Mutations in a minibinder against a sigma-70 region 2 domain

The site on this target, an RNA polymerase sigma-70 region 2 domain-containing protein from an unclassified Pedobacter, poses a mixed chemical problem. Its helices display leucines and tyrosines among arginines and lysines, so a binder must cover nonpolar surface while accommodating nearby positive charge. All structures and binding effects described here are predicted by computation, not measured in the laboratory.

Target sequence: MLSYNRYSDNELANLLTKDDHAAYTEIYHRYSRLLYLHAYKRLKDREQARDVVQDLFTVLWNNRSEFKLKFFMECYRYIYGKP

Starting binder, 89 residues: NSKLNFPGVSKKAKEELEKALREAIEEKKDEILAIIEEYKGEEFQAKVRILNLLYAEVKKRLPDLDDEDDIDYLMYIIDKVIDEILASQ

Modelled complex:
């Protein structure tokens, strides 16, 4: 599929539970900028912020059958978005 | 009280980014309001969608924008403006 940008977050999450790499890539595309910014605001270090985002998405992929996208993003926002 | 001041971003660059962001918001105001209505009660999702919308619009206005410090500043001011917009709703 050339573009997954028409799917809702819930639809992408469902596809992700079925090992859909394109759904994973679209989730990354949607969320990576805001997640990076939140990590950067806390860490004040670009490379560390990039590493945090990469690690988060590695965890997402490795646990794809069990994670809900909404809870995953809220956990990340809560942990890294607070001062 | 620690705050981000972005010393790698010149005053001129900050002014250019701020102007482009103001223009982007005006251009996309109807889409921003539609996103807020669609994601009512889902503030994080609304914020993600609006940030990506505004980032794309600023990139269209400033196609040579590729300096990592400038991009970090841009994302920072978009984040603050989105918080202001959401608070006003």
């Amino acid at each position: 599929m050339l573009s997954y940008n028409r799917y809702s977050d819930n639809e992408l999450a469902n596809l992700l539970t079925k090992d859909d790499h394109a759904a994973y890539t679209e989730i990354y595309h949607r969320y990576s900028r805001l997640l990076y910014l939140h990590a950067y605001k806390r860490l004040k270090d670009r490379e560390q912020a990039r590493d945090v985002v990469q690690d988060l998405f590695t965890v997402l992929w490795n646990n794809r059958s069990e994670f809900k996208l909404k809870f995953f993003m809220e956990c990340y926002r809560y942990i890294y978005g607070k001062p | 009280n620690s705050k981000l001041n972005f010393p790698g971003v010149s005053k001129k660059a900050k002014e250019e980014l701020e102007k482009a962001l103001r223009e982007a918001i005006e251009e996309k105001k109807d889409e921003i309001l539609a996103i807020i209505e669609e994601y009512k009660g889902e503030e994080f999702q609304a914020k993600v969608r609006i940030l990506n919308l505004l980032y794309a619009e600023v990139k269209k206005r400033l196609p040579d924008l590729d300096d990592e410090d400038d991009i970090d500043y841009l994302m920072y001011i978009i984040d603050k403006v989105i918080d202001e917009i959401l608070a006003s709703q």

The starting binder is the first lead. It meets the target through helices 2 and 3 and a loop near its N-terminus. Each mutant is made from the current lead and compared with it.

1. Introducing F44->Y and N52->Q into helix 2 greatly decreases predicted affinity. In the lead, F44 rests against target Y31, L34 and M73, while N52 hydrogen-bonds to target R33 and the backbone of R30. The mutant cannot be placed reliably on the target. An added hydroxyl in a nonpolar patch or a lengthened amide could each disturb the fit, but their effects are not separable.

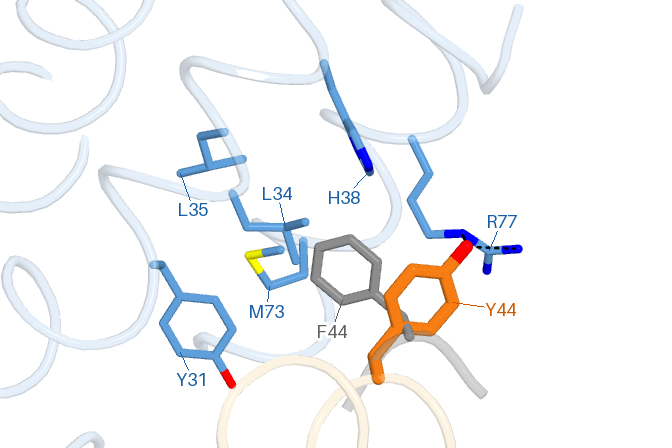
F44->Y is shown with target Y31, L34 and M73, with the old side chain gray, the new one orange and target residues blue. Each close-up shows one of several predicted models, with close polar atoms joined by dashes; the description keeps to bonds found in a majority of the models.

2. With E68->I and D79->A, both in helix 3, the binder is predicted to be far looser than the current lead. E68 forms salt bridges with target R46 and R50, and D79 pairs with target K41 while touching L37. No dependable bound structure emerges for the mutant. Removing two carboxylates that face basic residues is a plausible cause.

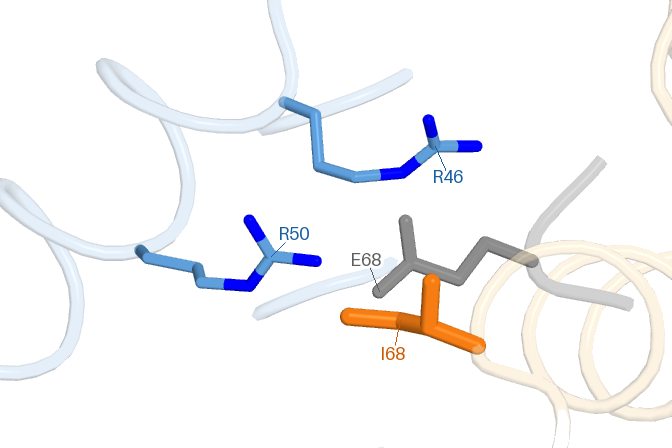
E68->I is shown with target R46 and R50.

3. The mutation E43->M, in helix 2, leaves computed affinity about as it is. Neither glutamate nor methionine makes a sustained contact with the target, so the added hydrophobicity apparently has nothing to cover. The lead keeps E43.

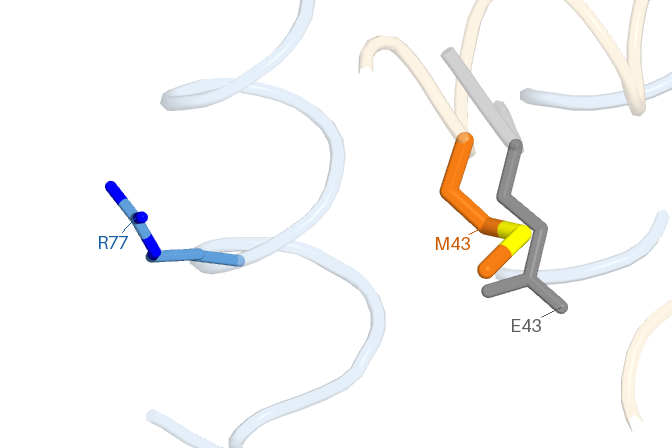
E43->M is shown with target R77.

4. Introducing K47->Y in helix 2 and M75->Y in helix 3 sharply decreases predicted affinity. Y47 touches target L34, as the lysine does. M75 lies against target R33, Y36 and L37, whereas Y75 misses L37. Binder L4 also loses its contact with target K41, and N52 its hydrogen bond to target R33. The added bulk may shift the binder, although neither ring can be blamed alone.

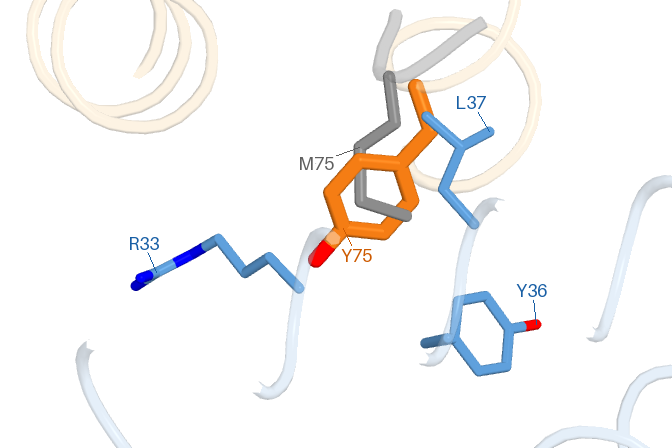
M75->Y is shown with target R33, Y36 and L37.

5. The mutant carrying E68->R in helix 3 is modelled as a looser binder than the current lead. R68 still touches target R46, but the salt bridges to R46 and R50 and the backbone hydrogen bond to R46 disappear. Binder M75 also loses target L37. The reversal probably replaces attraction to the arginines with repulsion.

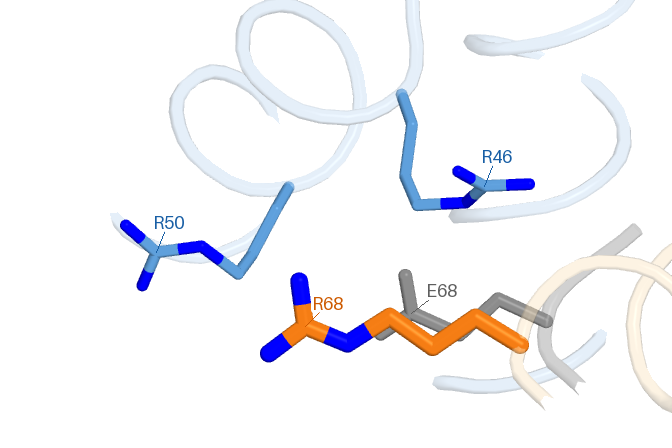
E68->R is shown with target R46 and R50.

6. Together, E43->R in helix 2 and E68->I in helix 3 weaken predicted affinity. Position 43 again has no lasting target contact. I68 stays against target R46 but makes none of the glutamate's polar interactions, the likelier source of the loss. Mutant 2 shares E68->I and fares worse still, which suggests that D79->A carries its own cost.

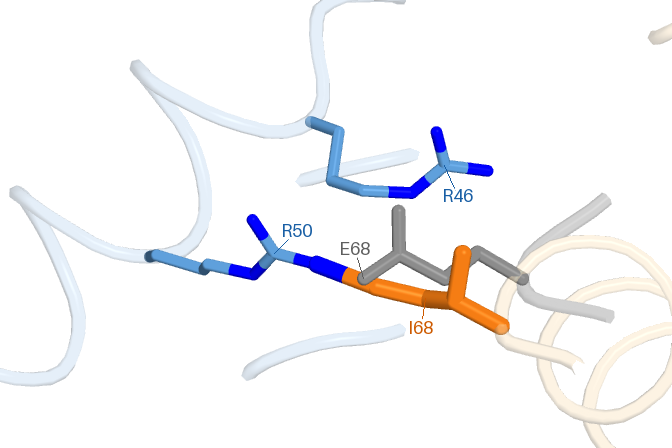
E68->I is shown with target R46 and R50.

7. Introducing L4->Y in the N-terminal loop and D72->N in helix 3 greatly decreases computed affinity. In the lead, L4 touches target K41. D72 hydrogen-bonds to target Y36, lies against Y36 and Y40, and forms a salt bridge with R46. The mutant's position on the target is uncertain. Asparagine keeps the shape of aspartate without its charge, which may explain the result, though the larger loop residue could contribute.

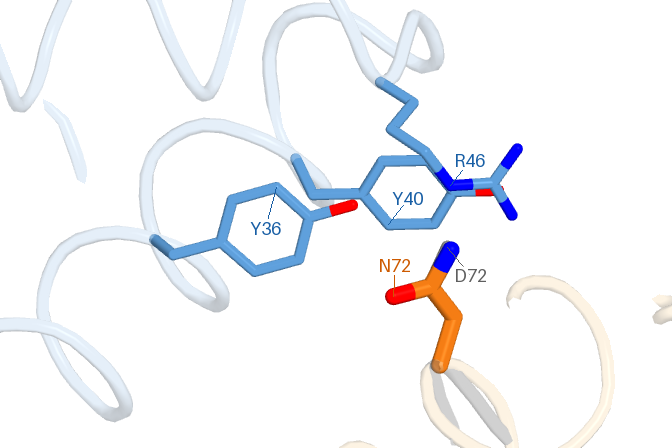
D72->N is shown with target Y36, Y40 and R46, with the mutant laid onto the earlier design's pose.

8. With F6->N in the N-terminal loop and F44->Y in helix 2, the binder is predicted to be looser than the current lead. N6 gives up the phenylalanine's contact with target Y40. Y44 keeps target L34 and M73 but exchanges Y31 for H38 and R77, and binder E42 gains a salt bridge with target K70. The new contacts seem not to repay the lost aromatic ones. Since this mutant retains a bound structure with Y44, N52->Q may have added to the damage in mutant 1.

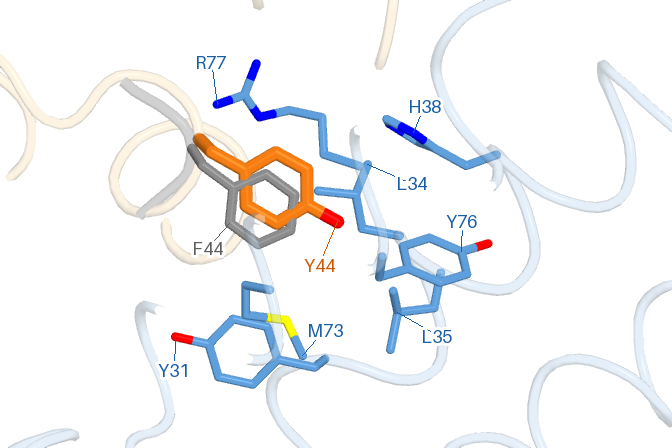
F44->Y is shown with target Y31, L34, H38, M73 and R77.

9. The single mutation D72->Q, in helix 3, severely weakens predicted affinity. The aspartate links target Y36, Y40 and R46, but with glutamine no trustworthy complex is obtained. An amide can still hydrogen-bond, so the missing charge, the extra length or both probably matter.

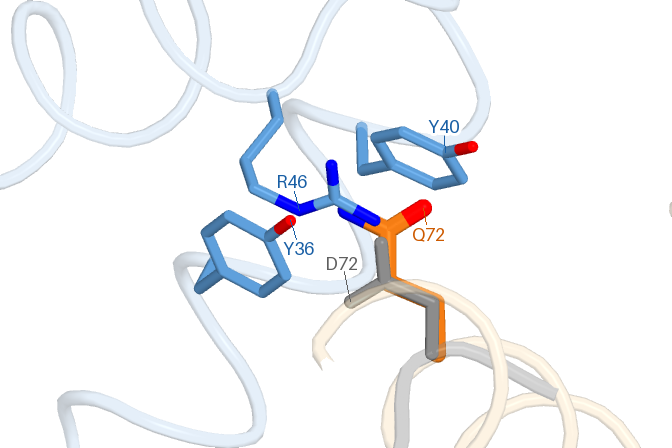
D72->Q is shown with target Y36, Y40 and R46, with the mutant laid onto the earlier design's pose.

10. Introducing M75->L into helix 3 increases predicted affinity. Leucine meets the same target residues as methionine, R33, Y36 and L37, so the contacts alone do not explain the gain. A shorter, less flexible side chain may fit this space at a lower entropic cost. This mutant becomes the current lead.

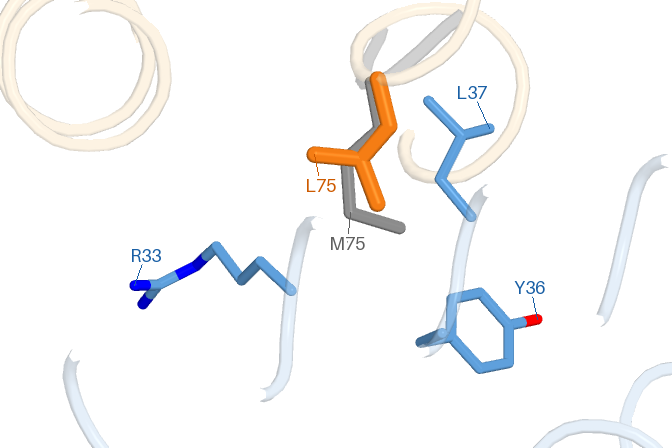
M75->L is shown with target R33, Y36 and L37.

11. The mutant with R49->H in helix 2 and K80->E in helix 3 is modelled as a tighter binder than the current lead. R49 has no persistent target contact, whereas H49 hydrogen-bonds to target D9, and binder V48 gains contact with target R30. Position 80 has no stable partner in either form. The new hydrogen bond may help, as may reduced positive charge opposite a basic site, but neither mutation is tested alone. Both are carried into the new lead.

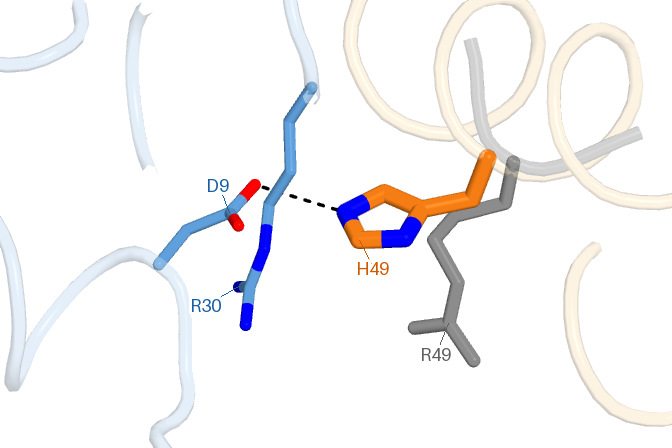
R49->H is shown with target D9 and R30.

12. Together, Q45->N and H49->I in helix 2 weaken computed affinity. Q45 and H49 each hydrogen-bond to target D9. The shorter N45 only grazes target D9 and Y31, I49 makes no lasting contact, and binder V48 loses target R30. D9 appears to reward polar side chains long enough to reach it.

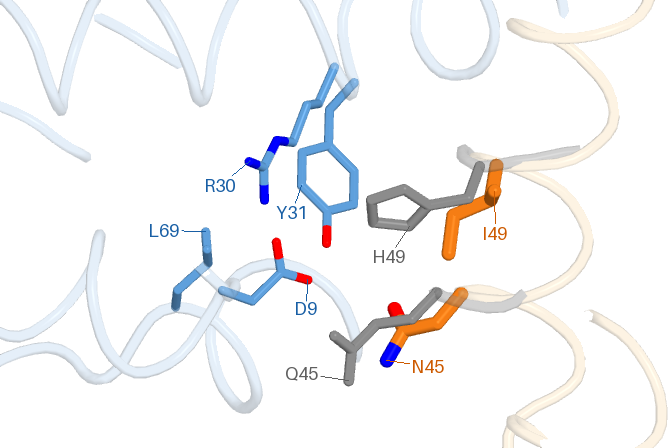
Q45->N and H49->I are shown with target D9, R30 and Y31.

13. Introducing D72->Y into helix 3 decreases predicted affinity. The ring lies against target Y36 and R46 but loses the aspartate's hydrogen bond, salt bridge and contact with Y40. Binder E68 also loses its backbone hydrogen bond to target R46, and L75 loses target Y36. Every replacement tried at position 72 is uncharged and accompanies a loss, pointing to a need for the carboxylate.

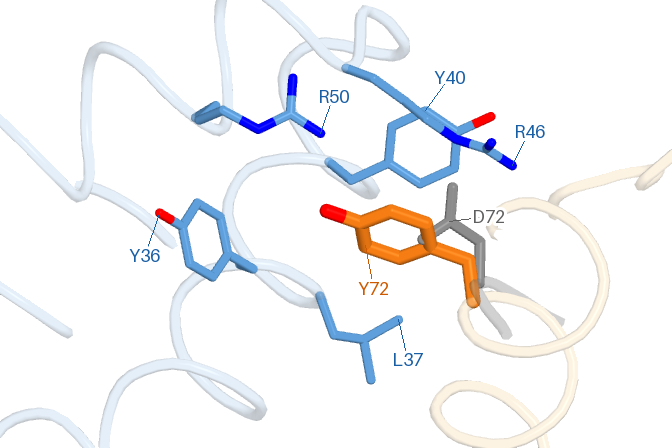
D72->Y is shown with target Y36, Y40 and R46.

14. With L75->F in helix 3, the binder is expected to be looser than the current lead. In that lead, L75 touches target Y36 and L37. F75 touches R33 and L37 instead, and binder E68 loses its backbone hydrogen bond to target R46. Taken with mutant 4, this suggests that an aromatic ring is too bulky here.

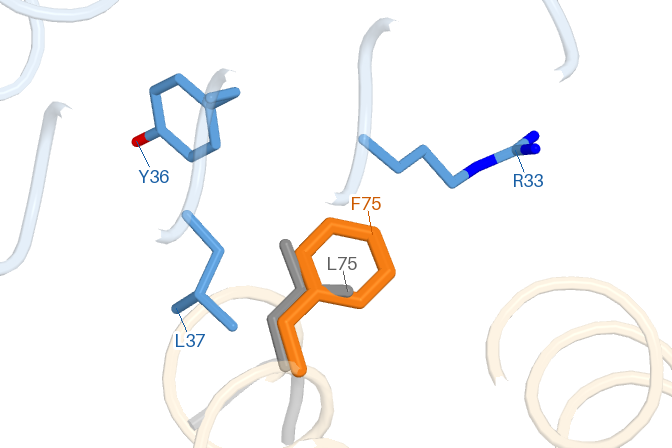
L75->F is shown with target R33, Y36 and L37.

15. Together, Y55->F in helix 2 and L75->Q in helix 3 leave predicted affinity about the same. F55 rests on target R33 as the tyrosine does. Q75 keeps target L37 and gives up Y36, but it touches and hydrogen-bonds to R33, while binder N52 loses its own bond to that arginine. These exchanges may cancel, and size may matter more than polarity at position 75. Neither mutation is retained.

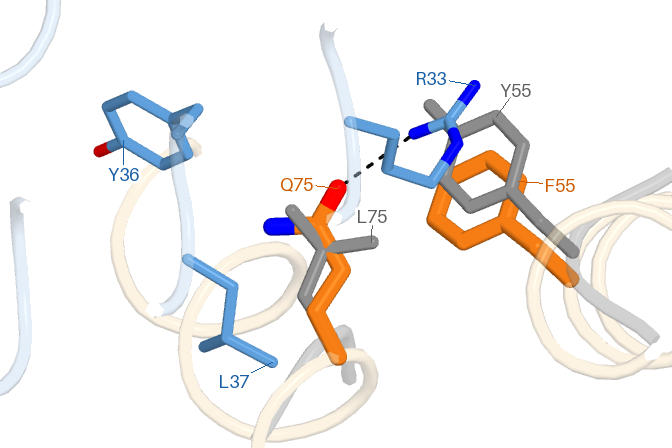
L75->Q and Y55->F are shown with target R33, Y36 and L37.

16. Introducing L51->M in helix 2 and D69->E in helix 3 leaves computed affinity essentially unchanged. M51 keeps the leucine's contact with target R33 but not with L34. E69 only brushes target R46, with which D69 forms a salt bridge, and binder E68 loses its backbone hydrogen bond to R46. The thinner contacts do not explain the even result, although both mutations preserve side-chain character. The lead stays as it is.

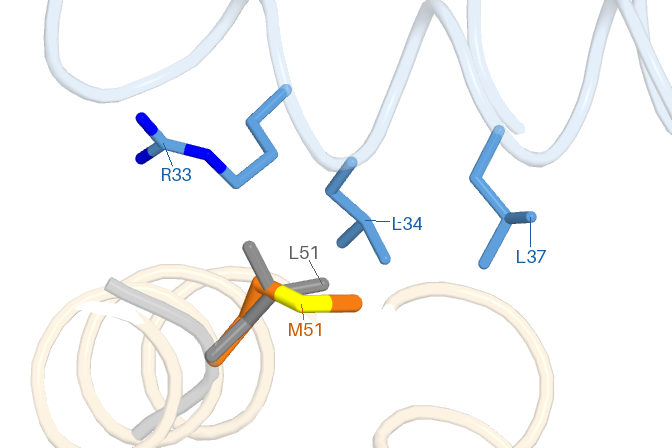
L51->M is shown with target R33, L34 and L37.

The best design overall is mutant 11, which differs from the start by M75->L, R49->H and K80->E. It is predicted to bind far more tightly than the starting binder, and its interface is modelled with confidence.

Final sequence: NSKLNFPGVSKKAKEELEKALREAIEEKKDEILAIIEEYKGEEFQAKVHILNLLYAEVKKRLPDLDDEDDIDYLLYIIDEVIDEILASQ

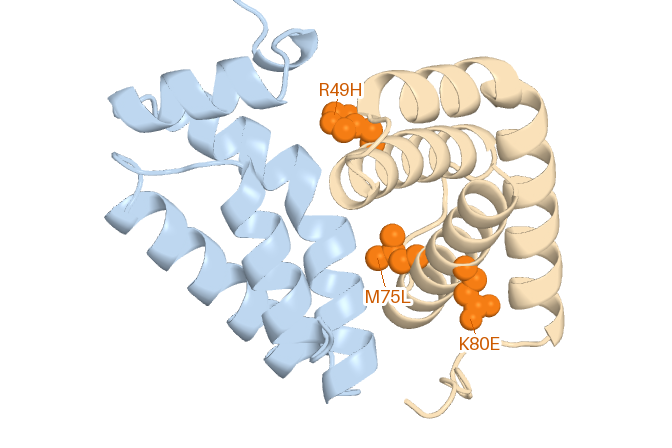
The final complex is shown with the target pale blue, the binder pale orange and side chains that differ from the start as orange spheres.

For this target, the predictions favor an acidic helix 3. Binder D72 engages target Y36 and R46, E68 pairs with target R46 and R50, and D79 pairs with target K41 and hydrogen-bonds to H38. The evidence is direct for positions 68 and 72 and indirect for 79. Between these acids, position 75 favors a medium-sized, nonaromatic side chain against target Y36 and L37, with leucine preferred to methionine.

On helix 2, the predictions favor keeping F44 in the hydrophobic patch formed by target Y31, L34, L35, F72, M73 and Y76, with V48 nearby. They also favor polar residues that reach the target: Q45 and H49 for target D9, and N52 for target R33 and the R30 backbone. In the loop, L4 and F6 cover target Y40. Support for these helix 2 and loop choices comes from contacts and paired mutations. Positions 51, 55 and 69 appear to accept conservative changes, and methionine at position 43 gains nothing.

The changes to avoid are removing or reversing the charges at positions 68 and 72, placing an aromatic ring at 75, and stripping away the hydrogen bonds to target D9.